Side-chain substitutions in an antibody against the cation-independent mannose-6-phosphate receptor

The starting design was an antibody Fv seated on a loop-rich face of one domain of the cation-independent mannose-6-phosphate receptor (UniProt P08169). All structures and outcomes here were computed, and none was confirmed by experiment.

Target sequence: LLCGVSDGKQRFDLSALARHSELEQNWEAVDGSQREAEKKHFFINICHRVLQTGQARGCPEDAAVCAVDKNGSKNLGRFISSPTREKGNIQLSYSDGDECGGGQKIITNITLMCKPGDLESAPVLTTSRADGCFYEFEWRTAAACVL

Starting design: VH: QVQLVQSGAEVKKPGASVKVSCKAFGYTFTEYTMHWVRQAPGQGLEWVGWINPYKGGTMYAQKFQGRVTMTRDTSISTAYMELSRLRSDDTAVYYCAREPWYSYTFFDSWGQGTMVTVSS VL: DIQMTQSPSSVSASVGDRVTIACQASNSIENYLNWYQQRPGKAPQLLIYAASSLQSGVPSRFSGSGSGTDFTLTINSLQPEDFATYYCQQAWTYPSTFGGGTKLEIK

In silico complex, binder last:
Amino acid sequence: LLCGVSDGKQRFDLSALARHSELEQNWEAVDGSQREAEKKHFFINICHRVLQTGQARGCPEDAAVCAVDKNGSKNLGRFISSPTREKGNIQLSYSDGDECGGGQKIITNITLMCKPGDLESAPVLTTSRADGCFYEFEWRTAAACVL
Amino acid sequence: QVQLVQSGAEVKKPGASVKVSCKAFGYTFTEYTMHWVRQAPGQGLEWVGWINPYKGGTMYAQKFQGRVTMTRDTSISTAYMELSRLRSDDTAVYYCAREPWYSYTFFDSWGQGTMVTVSS
Amino acid sequence: DIQMTQSPSSVSASVGDRVTIACQASNSIENYLNWYQQRPGKAPQLLIYAASSLQSGVPSRFSGSGSGTDFTLTINSLQPEDFATYYCQQAWTYPSTFGGGTKLEIK
Repeated sequence: LLCGVSDGKQRFDLSALARHSELEQNWEAVDGSQREAEKKHFFINICHRVLQTGQARGCPEDAAVCAVDKNGSKNLGRFISSPTREKGNIQLSYSDGDECGGGQKIITNITLMCKPGDLESAPVLTTSRADGCFYEFEWRTAAACVL
Repeated sequence: QVQLVQSGAEVKKPGASVKVSCKAFGYTFTEYTMHWVRQAPGQGLEWVGWINPYKGGTMYAQKFQGRVTMTRDTSISTAYMELSRLRSDDTAVYYCAREPWYSYTFFDSWGQGTMVTVSS
Repeated sequence: DIQMTQSPSSVSASVGDRVTIACQASNSIENYLNWYQQRPGKAPQLLIYAASSLQSGVPSRFSGSGSGTDFTLTINSLQPEDFATYYCQQAWTYPSTFGGGTKLEIK
């Protein structure tokens, strides 16, 4: 598996976003559309499983994205595919998450968009499908810019 | 008002199994993770594992993996811990303790403890 | 696993004294550090969570401080009911681990 993508002319490397040690923190997003008691918190890593620390300490061992709410934690997808170029952006698709009904497993897509000079941004939840089987995040970051 | 009431003391022989119960009162049982922590006589506290009572998922400390099973019955708001192949060094008080979700993970309510004595 | 080292293992003090108990983590745990009081024959009770936040119903003479690896519990103006054993606990990662305890005894 690669933590980058090349189309023969341009090269991209997402490794700066990966978190490898318990001295680091997962990236985090919150579904703020929910009541406080029902809020869902997302812990995200790039090209690596989430760190099982802090509020994510109960996350499944192999999750690359983990959702935590009052009912526990869920695996929203594993890092088992390399990033791709999609319509001028970088897409990281985490698949083979927890079962979500009808024999389906949860998939999470992260679309990373170049934003020069910005390494302090965070991923933003843009899609949470009603059946609980698909999540999408967008992330504007300098890490998504051409090398 | 939150209360965790555990089953009574047990005396067991080496090689046997024990099942301790923890009944929850005063809160919605399925909304808090239930932990088990033990304390050998005169010793400190040791985490055994947890169960999420909503879906029944568990996590066990490595030293108990393969010997401990945590279950629950949501219809009676009760969590269980079963420890098999008992040894004399399993002699301890076993506590259940609940964990509020999305917190700094602190045990804000504890059961009274269940003494398990393992001797021949 | 994160090891928690607690000191001292015991302390003798008088009613009215100030006592300080230290807890050190083998790795940074940010502020995911809790303190418990255990009276003889009783279950532990939560005193402090998130290193410095006082649990509801706990007297203000208890306070916690620290972050990262070094943490302190302070008890001001000891009362007779404070003579107990105190444990720190890290809540940063599983397995959750406890310090060895500090027994606070009447001098």

Numbering runs sequentially along each chain. Binder residues carry a VH or VL label, and all others belong to the target.

At the start, target R57 formed a salt bridge with VH E99 and hydrogen bonds with VH T105 and the backbones of VH S103 and VL A91. VH W101 and VH Y102 lay against target H41, while VL Y32 and VL W92 covered the loop around G54. Other VH loops reached target K70 and N71. Each variant was built on the best design so far, called the template.

1. VH Y102->I/VH T105->W/VL E30->N replaced a tyrosine touching target E28, H41, F43 and Q55, a threonine bonded to R57 and a glutamate bonded to Q25. When these went into the binder, predicted affinity fell sharply. No reliable pose emerged, so lost aromatic packing and crowding at R57 were only possible explanations.

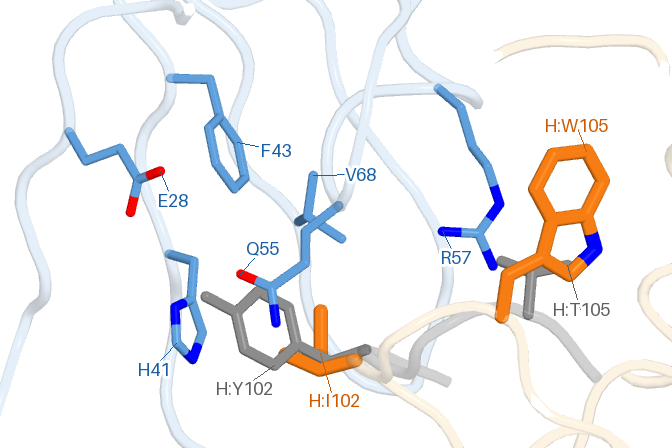
VH Y102->I and VH T105->W near target H41, F43 and R57, with old side chains gray, new ones orange and target residues blue. Throughout, dashed lines are the polar contacts of just the one model drawn; a bond that most other predictions lack is treated as absent in the text.

2. VH W101->F/VH Y102->T/VL E30->L changed both aromatics on target H41, along with the partner of Q25. With these on board, modelled engagement was severely impaired. The binder could not be placed with confidence, perhaps because the smaller side chains covered too little of the H41 patch.

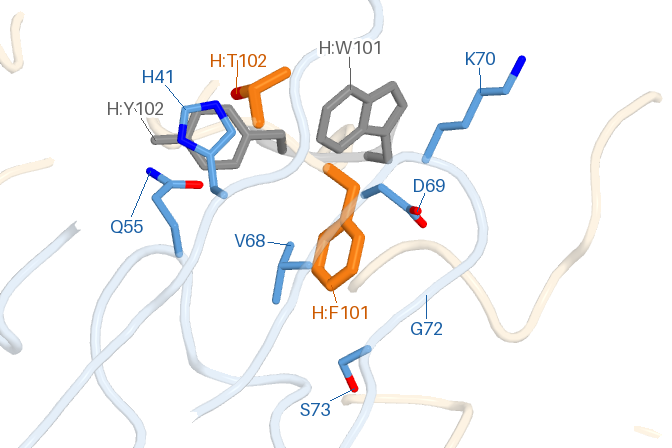
VH W101->F and VH Y102->T beside target H41, Q55, D69 and K70.

3. VH T30->Y/VL Y32->S altered a threonine that grazed target K70 and a tyrosine resting on G54 and Q55. With the pair included, the binder was predicted to fall far short of the template. Its pose was uncertain, but the tyrosine, having had more contact, seemed the likelier loss.

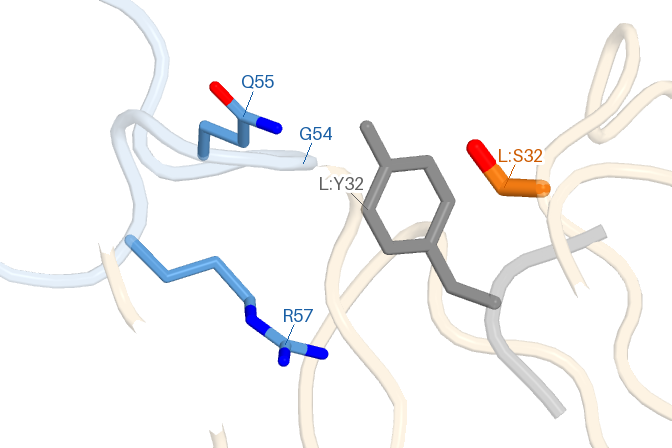
VL Y32->S with target G54, Q55 and R57.

4. VH Y54->N/VL S28->Y/VL E30->Q changed residues that, respectively, leaned on target N71, brushed L23 and hydrogen-bonded to Q25. The set was a predicted gain for binding and became the template. VH N54 hydrogen-bonded to N71 and VL Y28 packed against L23. Together these may have outweighed the faint contact of VL Q30 with Q25 and a lost bond from VL T93 to Q52.

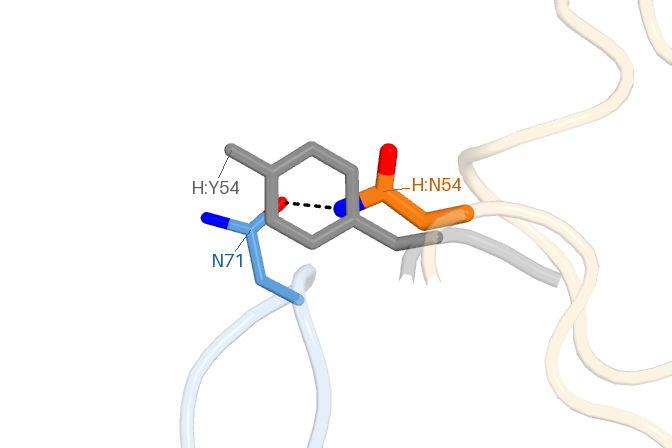
VH Y54->N next to target N71.

5. VH T105->W/VL Y32->K replaced the threonine on target R57 and the tyrosine over G54, which by now also hydrogen-bonded to Q55. Once introduced, they greatly impaired computed binding. No dependable pose resulted. Bulk beside R57 or the missing tyrosine ring could each have been responsible.

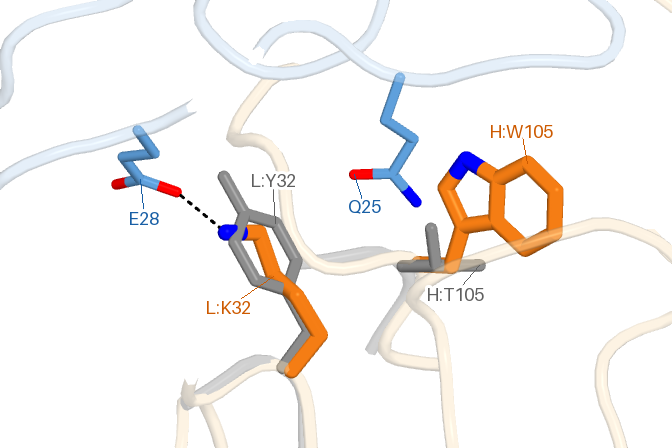
VL Y32->K and VH T105->W, with the old binder laid onto the new pose and target Q25 and E28 drawn.

6. VL Y32->G alone removed the side chain covering target G54 and Q55. When glycine went in, predicted affinity dropped steeply, and the binder had no settled position. This isolated the tyrosine's importance, probably as a flat surface against the loop, and fitted the results with serine and lysine.

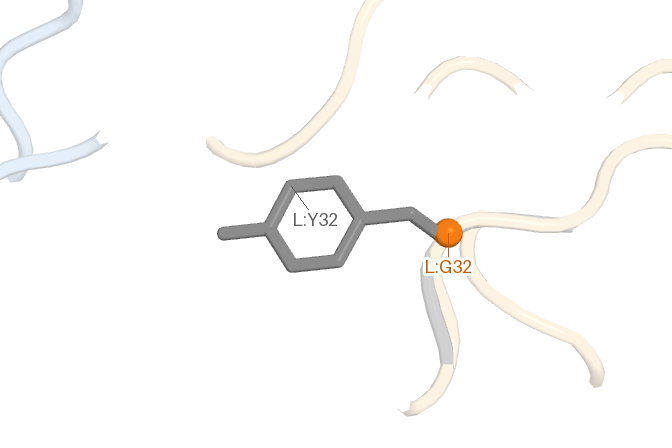
VL Y32->G, with the old binder overlaid on the new pose.

7. VH E31->R/VH N54->Y/VL Q30->E changed a glutamate that no longer had a steady contact, the asparagine bonded to target N71 and the glutamine skimming Q25. With all three, expected engagement was much weaker, and the pose was unresolved. Two substitutions merely restored starting residues, so suspicion fell on the arginine. Target K70, originally paired with VH E31, might have repelled it.

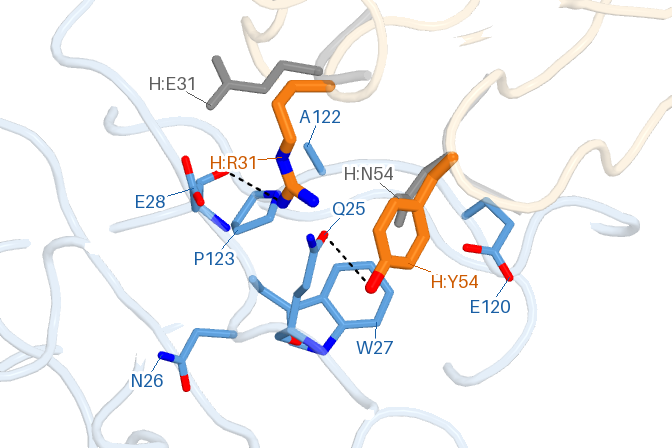
VH N54->Y and VH E31->R, with the old binder laid onto the new pose near target Q25, W27, E28 and E120.

8. VH T105->G/VL Y94->I trimmed two neighbours of target R57: the threonine bonded to it and a tyrosine that also touched G58. With both included, the binder was predicted to outbind the template by a wide margin, and replaced it. VL I94 still lay against R57, while VH G105 hardly reached it. VH W50 gained packing on G58 and VH N52 on N71, suggesting that smaller side chains let the binder settle closer.

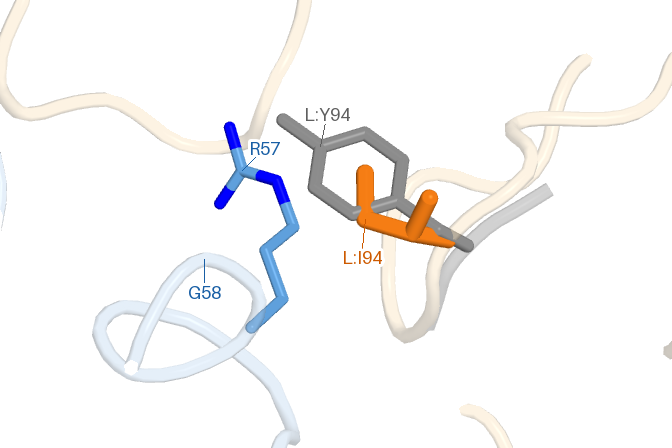
VL Y94->I beside target R57 and G58.

9. VH N52->H/VL S96->H replaced an asparagine that touched target N71 and bonded to the K70 backbone, plus a serine without a steady partner. The pair was roughly binding-neutral in the prediction, so the template stayed. VL H96 hydrogen-bonded to R57, while VH H52 rested on N71 and G72 without the backbone bond. Gain and loss may have cancelled.

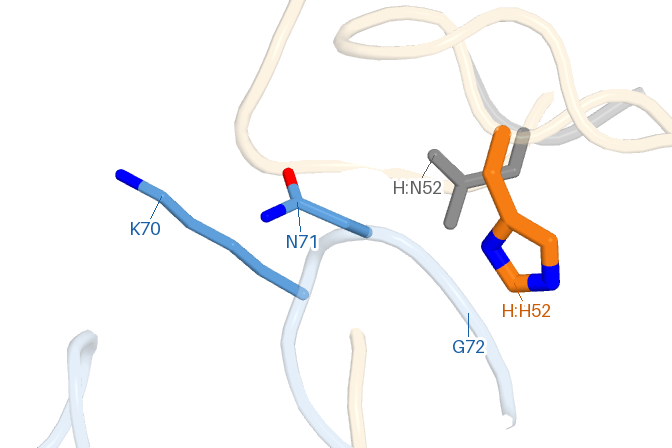
VH N52->H with target K70, N71 and G72.

10. VH Y102->L/VL S96->H changed that same serine and the tyrosine on target H41, F43 and Q55. Introduced together, they impaired modelled binding. VL H96 again bonded to R57, but VH L102 lacked the H41 hydrogen bond and F43 contact, and VH W101 slipped off H41 and V68. Since the histidine had appeared in a neutral variant, the leucine was the likelier cause.

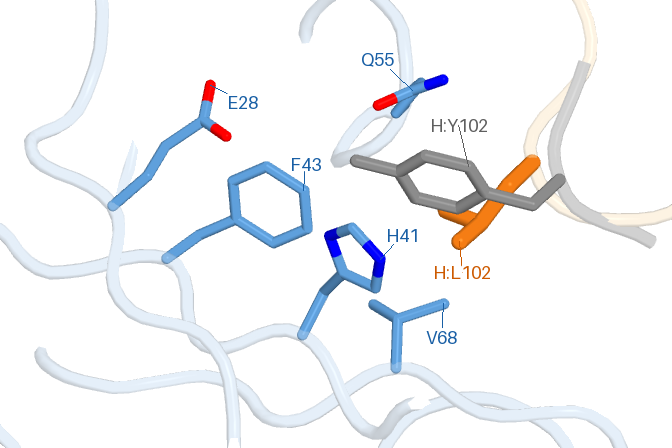
VH Y102->L among target H41, F43 and Q55.

11. VH N54->H/VL Y28->F altered an asparagine now bonded to the target K70 backbone and a tyrosine spanning E22 and L23. When these went in, predicted affinity fell. VH H54 kept only packing on N71, and VL F28 only on L23. VH N52 also lost its K70 bond, so a looser hold on either target loop could explain the decline.

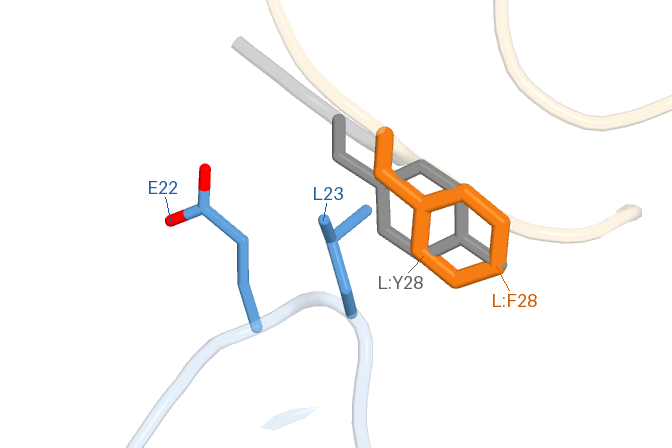
VL Y28->F beside target E22 and L23.

12. VH M59->R/VL S96->Y replaced a methionine that grazed target G58 and the unpartnered serine. With this pair, expected engagement was slightly enhanced, and the variant became the template. VH R59 hydrogen-bonded to the G58 backbone, and VL Y96 both bonded to and packed against R57. Either new contact could have supplied the small gain.

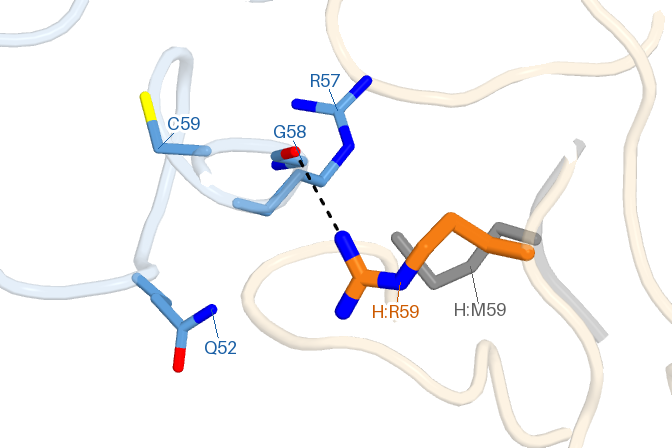
VH M59->R near target Q52, R57, G58 and C59.

13. VH E99->D/VL W92->E shortened the salt-bridge partner of target R57 and replaced the tryptophan on T53 and G54. With both included, the binder was predicted to trail the template badly. No trustworthy pose remained. Aspartate may have fallen short of R57, and glutamate probably substituted poorly for a broad ring.

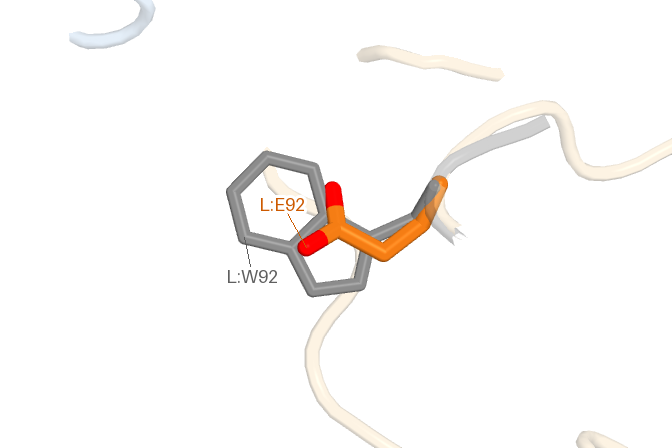
VL W92->E, with the old binder superimposed on the new pose.

14. VH Y104->Q changed a tyrosine in only glancing contact with target Q55 and R57. It was a slight loss for predicted binding. Glutamine touched them just as lightly, but VH N52 lost packing on N71 and VL Y32 on Q55, hinting at an indirect supporting role for the ring.

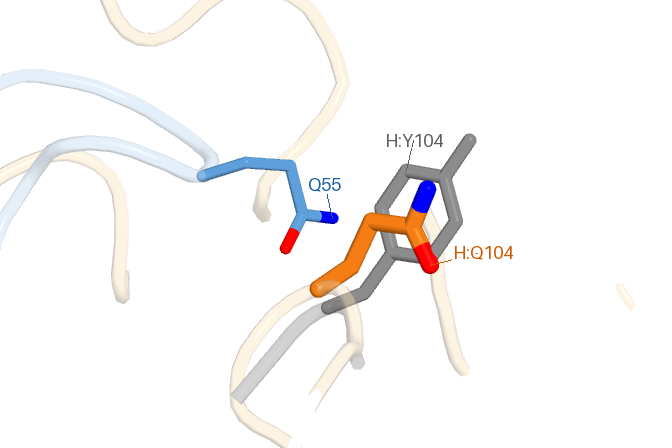
VH Y104->Q next to target Q55.

Variant 12 was the best overall, with a confidently modelled interface and far better predicted binding than the start. It carried VH Y54->N/VH M59->R/VH T105->G and VL S28->Y/VL E30->Q/VL Y94->I/VL S96->Y.

Final design: VH: QVQLVQSGAEVKKPGASVKVSCKAFGYTFTEYTMHWVRQAPGQGLEWVGWINPNKGGTRYAQKFQGRVTMTRDTSISTAYMELSRLRSDDTAVYYCAREPWYSYGFFDSWGQGTMVTVSS VL: DIQMTQSPSSVSASVGDRVTIACQASNYIQNYLNWYQQRPGKAPQLLIYAASSLQSGVPSRFSGSGSGTDFTLTINSLQPEDFATYYCQQAWTIPYTFGGGTKLEIK

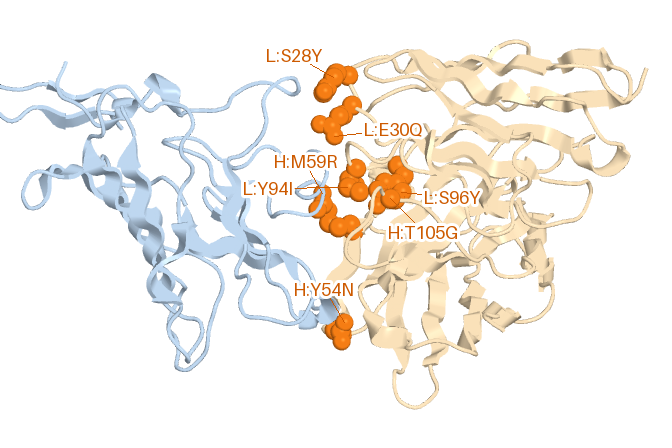
The final complex, with the target pale blue, the binder pale orange and side chains that differ from the start as orange spheres.

The predictions favored surrounding target R57 with a glutamate at VH 99, a tyrosine at VL 96, and the compact pairing of VH G105 with VL I94. They also favored aromatics on the nearby surfaces: VL Y32 and VL W92 over the G54 loop, VH W101 and VH Y102 on the H41 patch, and VL Y28 against E22 and L23. Asparagines at VH 52 and VH 54 and an arginine at VH 59 suited the exposed backbone of target K70 and G58.

The clearest thing to avoid was removing VL Y32. Tryptophan at VH 105, arginine at VH 31, non-aromatic residues at VH 102 and VH E99->D/VL W92->E also accompanied weaker predicted binding, though each substitution was tested only in combination.